Design review of a minibinder against a Paenibacillaceae 3D domain-containing protein

The binder covered a surface made of target helices and neighboring strands, where exposed aromatic and aliphatic side chains lay among lysines and arginines. The target was a 3D domain-containing protein from Paenibacillaceae, possibly a single domain of it. All structures were computed, and every verdict on binding came from a prediction about the interface, not from measurement.

Target sequence: MHPNWVVVPSFRDRVRKLENQSKKRPVRSSVQINRGNPSTTVLAAPDDERVIRTVSVMATGYTAGIESTGKNRNHPQYGITYSGVKVRRDKRTVSTIAADLRVFPIGTILYIPGYGYGVVADKGSAIKGKKIDLYFSTTKQVYKEWGKKKVEVQVVKRGRGKLTEAMLKELGQVMQVNKEVPVDVWESA

Starting binder sequence: MSPYERLELLARRYIEAHKNGDEERAERLMRRIHRTIAYIKEHEGFNDDDEDAFYDELHYYVRAI

Predicted starting complex, target first:
């Protein structure tokens, strides 16, 4: 039995289709009330003494959507990472990321210049070695904030292979006040 | 050249820049993509759903690299 195959349209054809769709709608002029610069502020890099090591990685972006995960919003595992926590993007505390768990175990906290702090919560079949995948809510945000590039990440906490929603809540509360990852996070009590 | 033809050309060159490992060129091309989309959204019936569809399609090609 020969498998069915789908002819992937050229990118030119996709853009032409978008042009045709847009020309069926009235032109709308909207006033853009933006300051013209990115309004987002990521936390400062950790102090040198807090950095366990620095690793050069290739960093891409992903979303919870079908184009990244193959899951739609009705899927029971939509937005659920391999660790069991929900994906999140939070510039003020920590965002969830995917990595090769042999390089960065679940619970590892990285500082990622231009993105902020990430906690390894997830894995992916294409995310191996010195490669990480940064969570964003949309593909538009991937390209407006990151794209695809090499980056030197700073490890500030080694993961122990477990990450829970309670752990993330605790970390976020402390980081909201201190603006940094505490040395003893997840080690007290 | 139409702004849609410009958008397609810029996107194709963006993908090529990543294939060649030219991150600086890719960043410059992405800024031009953003400006071109902003222009099309202002002067055509191109809406937020169309912009999302464009980035979803672009991401499909970029992930394949």
């Amino acid at each position: 039995m020969h498998p069915n195959w789908v002819v992937v349209p050229s990118f030119r054809d996709r853009v032409r289709k978008l042009e045709n769709q847009s020309k069926k709608r009235p032109v709308r002029s909207s006033v853009q009330i933006n300051r013209g610069n990115p309004s987002t502020t990521v936390l400062a890099a950790p102090d040198d003494e807090r950095v366990i090591r620095t690793v050069s990685v290739m960093a891409t972006g992903y979303t919870a959507g079908i184009e990244s995960t193959g899951k739609n919003r009705n899927h029971p595992q939509y937005g659920i990472t391999y660790s069991g926590v929900k994906v999140r993007r939070d510039k003020r505390t920590v965002s969830t990321i995917a990595a090769d768990l042999r390089v960065f175990p679940i619970g590892t906290i990285l500082y990622i210049p231009g993105y902020g702090y990430g906690v390894v919560a997830d894995k992916g079949s294409a995310i191996k070695g010195k490669k990480i995948d940064l969570y964003f809510s949309t593909t538009k945000q991937v390209y407006k904030e990151w794209g695809k590039k090499k980056v030197e990440v700073q490890v500030v906490k080694r993961g122990r292979g477990k990450l829970t929603e309670a752990m993330l809540k605790e970390l976020g509360q402390v980081m909201q006040v201190n603006k940094e990852v505490p040395v003893d996070v997840w080690e007290s009590a | 050249m139409s702004p849609y033809e410009r958008l397609e050309l810029l996107a194709r060159r963006y993908i090529e820049a990543h294939k060649n490992g030219d991150e600086e060129r890719a960043e410059r091309l992405m800024r031009r993509i953003h400006r071109t989309i902003a222009y099309i959204k202002e002067h055509e019936g191109f809406n937020d759903d169309d912009e999302d569809a464009f980035y979803d399609e672009l991401h499909y090609y970029v992930r394949a690299i």

The 65-residue binder had three helices. Its first and third met the target helix bearing Phe11, while its second and third met the one bearing Tyr143. Each design was made from, and compared with, the best so far, called the template.

The design with H18A + N47E was a large predicted regression from the template. Binder His18 had rested against target Lys148, a contact that the short alanine lost. Loop residue Glu47 formed a salt bridge with target Arg25, which asparagine had only grazed, but binder Val62 came away from target Tyr143 and Lys148. The added charge pair apparently could not offset the lost packing.

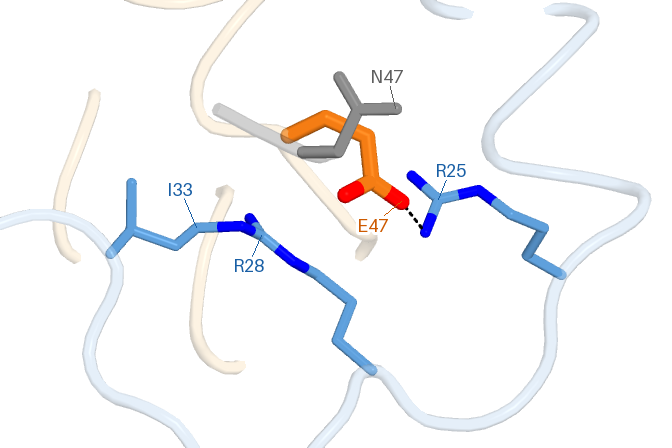
N47E near target Arg25, Arg28 and Ile33, with the old side chain gray, the new one orange and target residues blue. In every panel, a dashed line is a polar contact in that particular model; the text goes by what most predictions agree on, which may be fewer bonds.

With H18L + H59M installed, the binder was expected to be far inferior. No reliable pose emerged, so the new contacts were unknown. His59, in the binder's third helix, had packed against target Thr139 and Tyr143 and hydrogen-bonded to Tyr143 and the Gly61 backbone. Methionine could hardly replace those bonds, a possible cause of the decline.

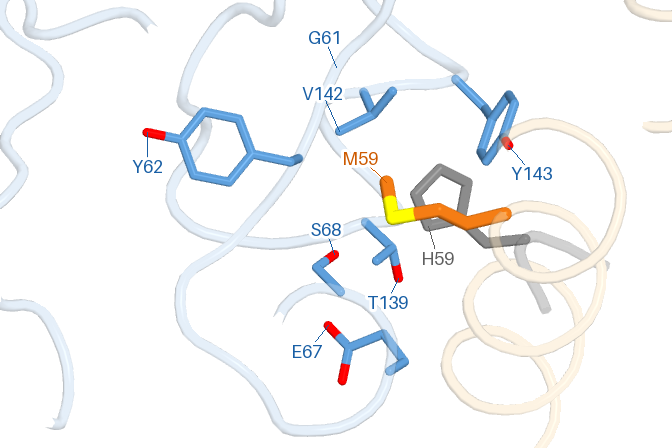
H59M among target Gly61, Ser68, Thr139 and Tyr143.

Modeling suggested that, upon H43N + V62L + R63K, the binder lost much of its affinity, and it could not be placed with confidence. Binder His43 had made no lasting contact, whereas Val62 had sat against target Tyr143 and Lys148, and Arg63 had paired with target Asp133. Even conservative changes of shape may have upset this end of the third helix.

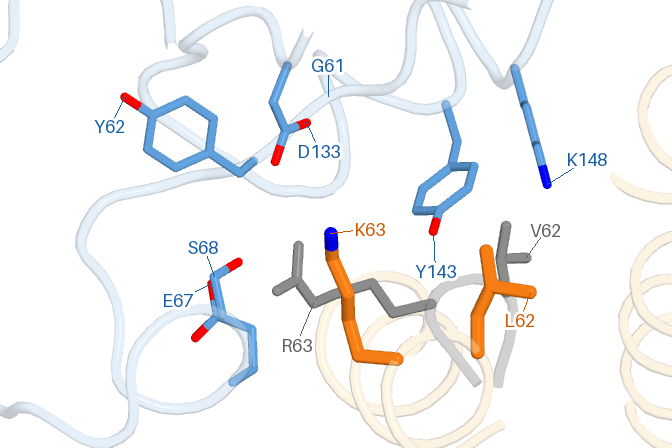
R63K and V62L near target Asp133, Tyr143 and Lys148.

The modeled interface after Y4L + E8L + I65Q was much less stable. In the binder's first helix, Tyr4 had covered target Val15 and Glu19 and hydrogen-bonded to Ser22, all of which leucine gave up. Binder Leu8 still touched target Phe11 but lacked glutamate's salt bridge to Arg12. The terminal Gln65 made no lasting contact. The pose moved, perhaps because the first helix had lost its hold.

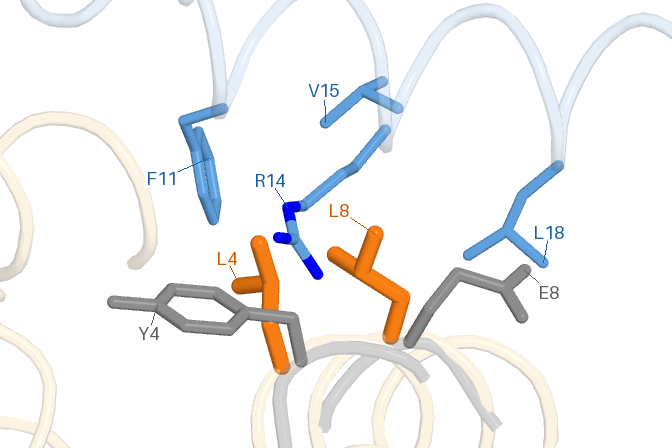
E8L and Y4L near target Phe11, Val15 and Leu18, with the old binder laid onto the new pose.

Due to H18L + N47D, the predicted interaction was reinforced, and this design became the template. Binder Leu18 lay against target Lys148 as histidine had, and may have better suited the lysine's hydrocarbon stem. Binder Asp47 made no persistent contact, so the contacts did little to explain the gain. Leucine's presence here also cast suspicion on H59M in the earlier pairing.

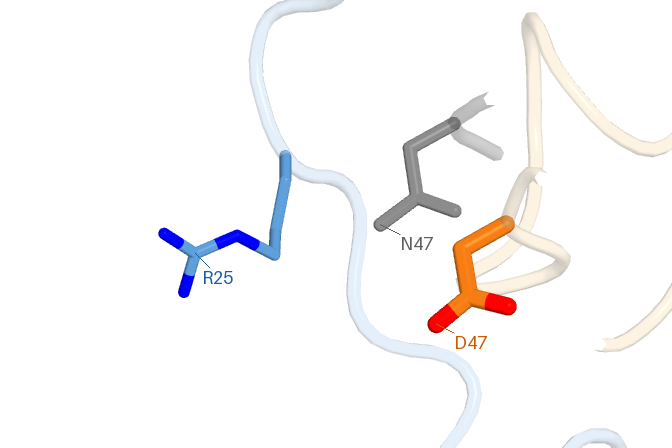
N47D near target Arg25.

The design with S2V + D50R was a predicted regression. In the template, binder Ser2 hydrogen-bonded to target Glu19, while Asp50, in the third helix, paired with target Arg14 and touched target Leu18. Neither replacement kept these contacts, and the pose shifted. A long, positive side chain was probably ill suited to a site beside Arg14.

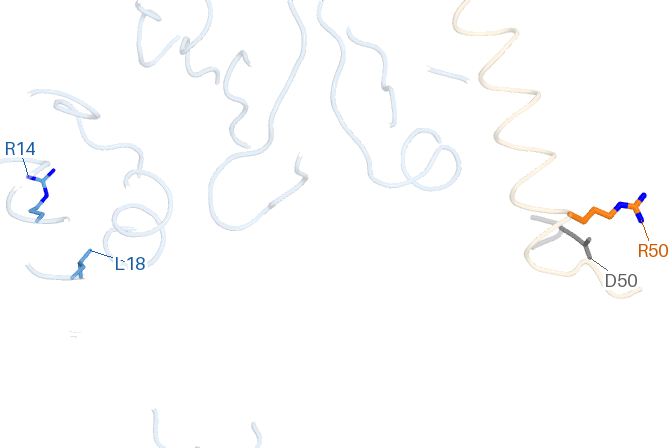
D50R near target Arg14 and Leu18.

With E8W + R12Q installed, the binder was expected to be about equivalent, and the template stayed. Binder Trp8 traded a salt bridge with target Arg12 for packing across Phe11, Arg12 and Val15. Binder Gln12 removed a positive charge near that target arginine but lost contact with target Trp5. The gains and losses may have canceled.

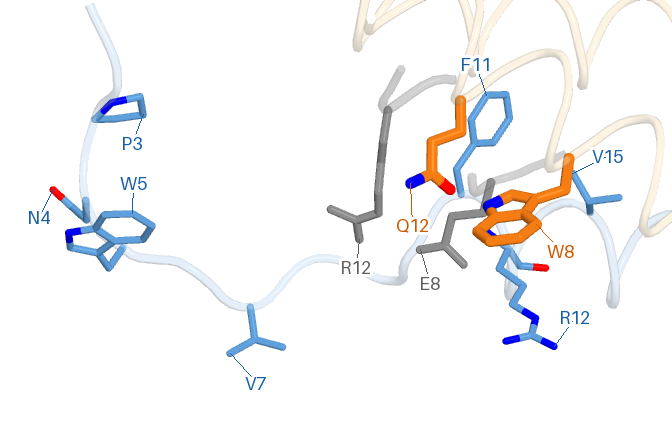
E8W and R12Q near target Trp5, Phe11, Arg12 and Val15.

Modeling suggested that, upon Y4H + E51M + R63I, affinity fell sharply. Binder His4 lost tyrosine's packing on target Val15, Leu18 and Glu19. Binder Met51 still touched target Lys140 but could not form glutamate's salt bridges to Lys140 and Lys144. Binder Ile63 gave up arginine's bonds to target Asp133 and the Gly61 backbone. The pose moved, and any of these losses could have contributed.

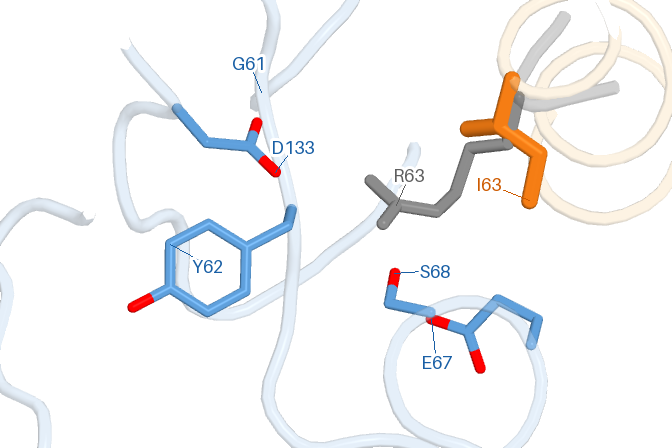
R63I near target Gly61, Ser68 and Asp133.

The modeled interface after K19M + D50A + D56L was more stable, and all three edits entered the template. Binder Asp56, in the third helix, had hydrogen-bonded to target Thr139 but sat near the like-charged Glu67. Leucine packed against Glu67 instead, plausibly relieving repulsion. Binder Ala50 kept its contact with target Leu18 without the salt bridge to Arg14, and binder Met19 had no regular partner. No edit could be credited alone.

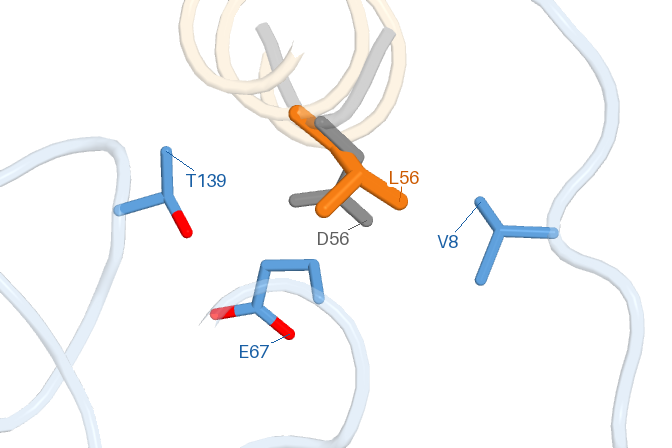
D56L near target Val8, Glu67 and Thr139.

Due to F46P + H59W, the predicted interaction was badly undermined. Proline in the binder's loop lost phenylalanine's packing on target Leu18. Binder Trp59 spread onto target Glu67, Ser68 and Val142 and bonded to the Gly61 backbone, but lacked the hydrogen bonds that the template's histidine made to Ser68 and Tyr143. The pose shifted, suggesting that broader contact did not mean a better fit.

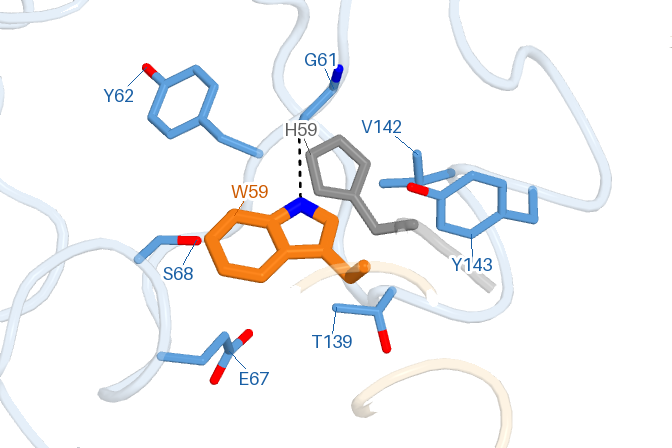
H59W among target Gly61, Glu67, Ser68, Val142 and Tyr143.

The design with L56V + H59F + Y60F was a large predicted regression. Binder Val56 only brushed target Glu67, and Phe60 lost tyrosine's contact with it. Binder Phe59 packed widely but could not hydrogen-bond to target Ser68 or Tyr143. Like the methionine and tryptophan designs, this hinted that the site needed histidine's compact polar ring, although none changed position 59 alone.

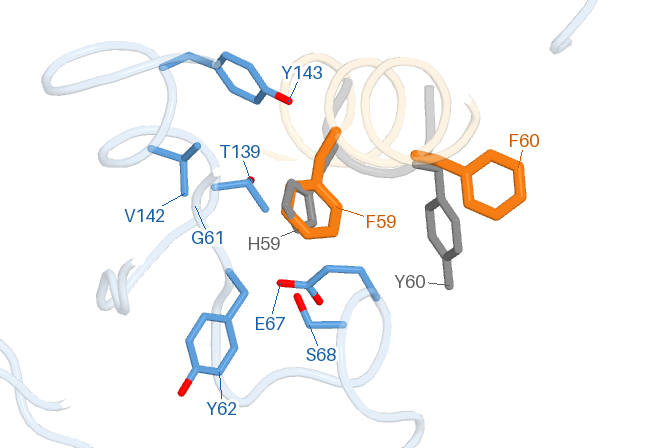
H59F and Y60F near target Tyr62, Glu67, Ser68 and Tyr143.

With D47N + E57L installed, the binder was expected to be roughly equivalent, despite a shifted pose, and the template stayed. Binder Leu57 exchanged a hydrogen bond to the backbone of target Phe11 for packing on Arg14, while still touching Phe11. The restored binder Asn47 met target Pro26. Both positions seemed to allow some latitude.

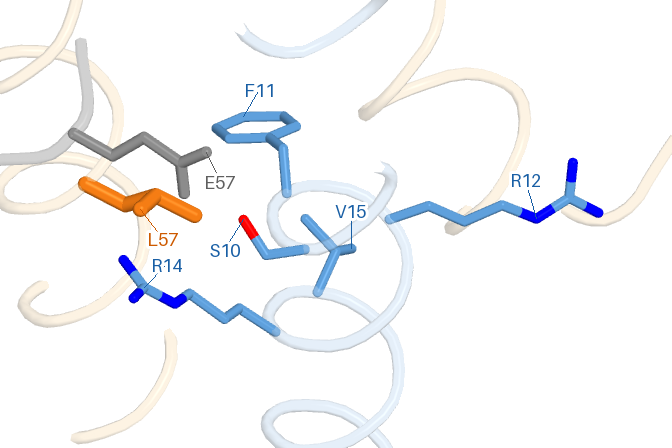
E57L near target Phe11 and Arg14.

Modeling suggested that, upon Y4F + Y14F, the binder lost much affinity. Each edit removed only a hydroxyl from the first helix. Binder Phe4 left target Val15 for Leu18 and Ser22 while keeping Glu19, and binder Phe14 packed on target Tyr143, which tyrosine had scarcely reached. These contacts did not explain so large a drop.

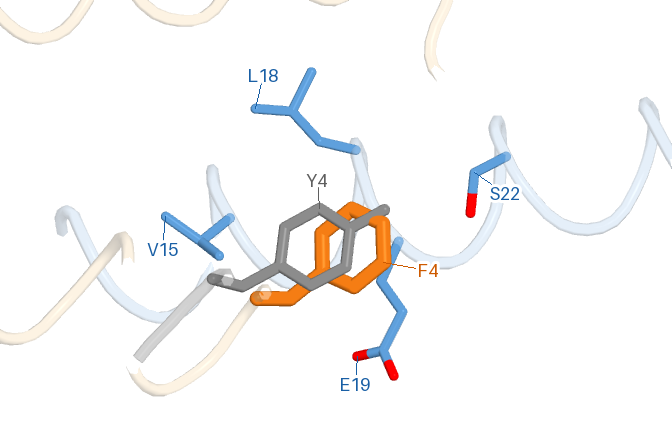
Y4F near target Val15, Leu18, Glu19 and Ser22.

The modeled interface after A50Q + V62W was far less stable, with no dependable pose. Binder Ala50 had fitted against target Leu18, and Val62 against target Tyr143 and Lys148. Both replacements were larger, so crowding was a reasonable guess, consistent with the earlier arginine at 50 and leucine at 62.

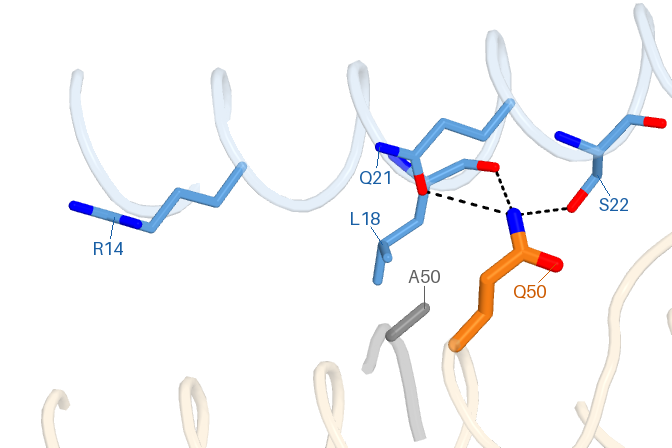
A50Q near target Arg14, Leu18 and Ser22.

Due to E44D + F54Y, the predicted interaction was undermined. Binder Asp44, in the second helix, lost a marginal contact with target Ser22, while Tyr54 packed on target Phe11 as phenylalanine had. The contacts offered little explanation, though a hydroxyl may have been unwelcome in this nonpolar spot.

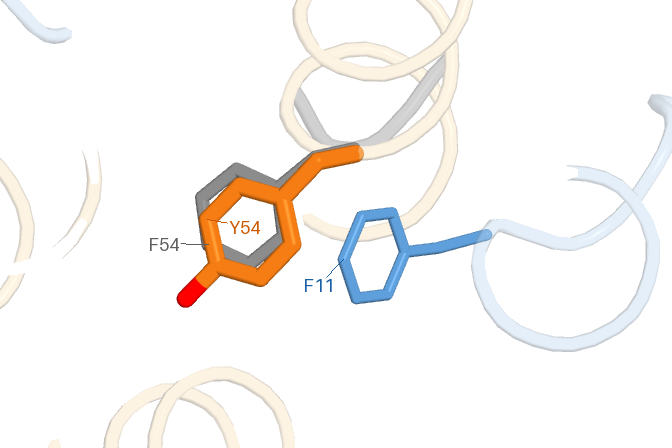
F54Y beside target Phe11.

The design with L7E + L18R + D49E was a large predicted regression and yielded no trustworthy pose. Binder Leu7 and Asp49 had no regular target partners, but binder Leu18 had packed against target Lys148, which could have repelled an arginine. Glutamate at 7 might also have disturbed the binder's own fold.

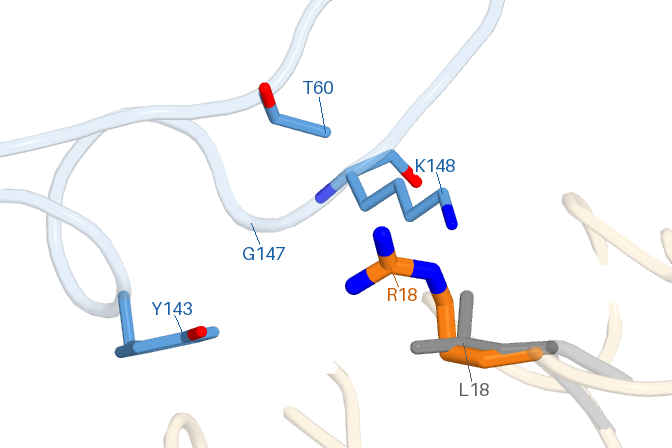
L18R near target Tyr143, Gly147 and Lys148, with the variant laid onto the earlier design's pose.

The best design overall carried H18L + K19M + N47D + D50A + D56L. It was predicted to bind far better than the starting binder, with a confidently modeled interface.

Final binder sequence: MSPYERLELLARRYIEALMNGDEERAERLMRRIHRTIAYIKEHEGFDDDAEDAFYLELHYYVRAI

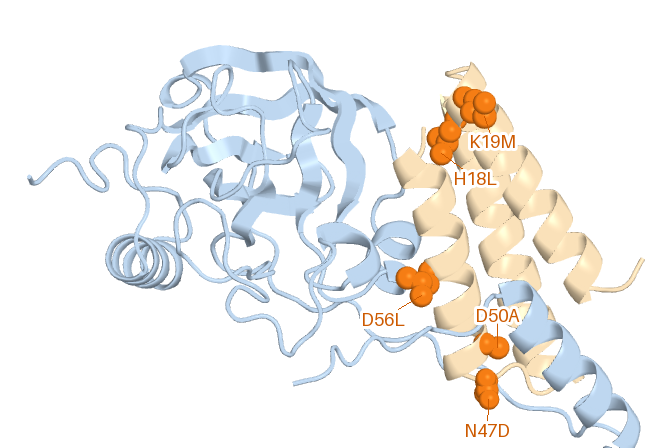
The whole final complex, with the target pale blue, the binder pale orange and side chains that differ from the start as orange spheres.

Edits always came in groups, so preferences at single positions remained inferences. Along the target's Phe11 helix, the predictions favored binder Tyr4 against Val15 and Glu19, Phe54 against Phe11, and Phe46 with a small residue at 50 against target Leu18. Around target Tyr143 and Lys148, they favored a hydrogen-bonding histidine at binder position 59, a compact valine at 62 and leucine at 18. They also favored leucine at 56 beside target Glu67, with binder Glu51 and Arg63 pairing with target Lys140 and Asp133. Binder positions 8, 12, 47 and 57 appeared more tolerant. The predictions argued against replacing Tyr4 or His59, adding bulk at 50 or 62, and placing like charges beside target Arg14, Glu67 or Lys148.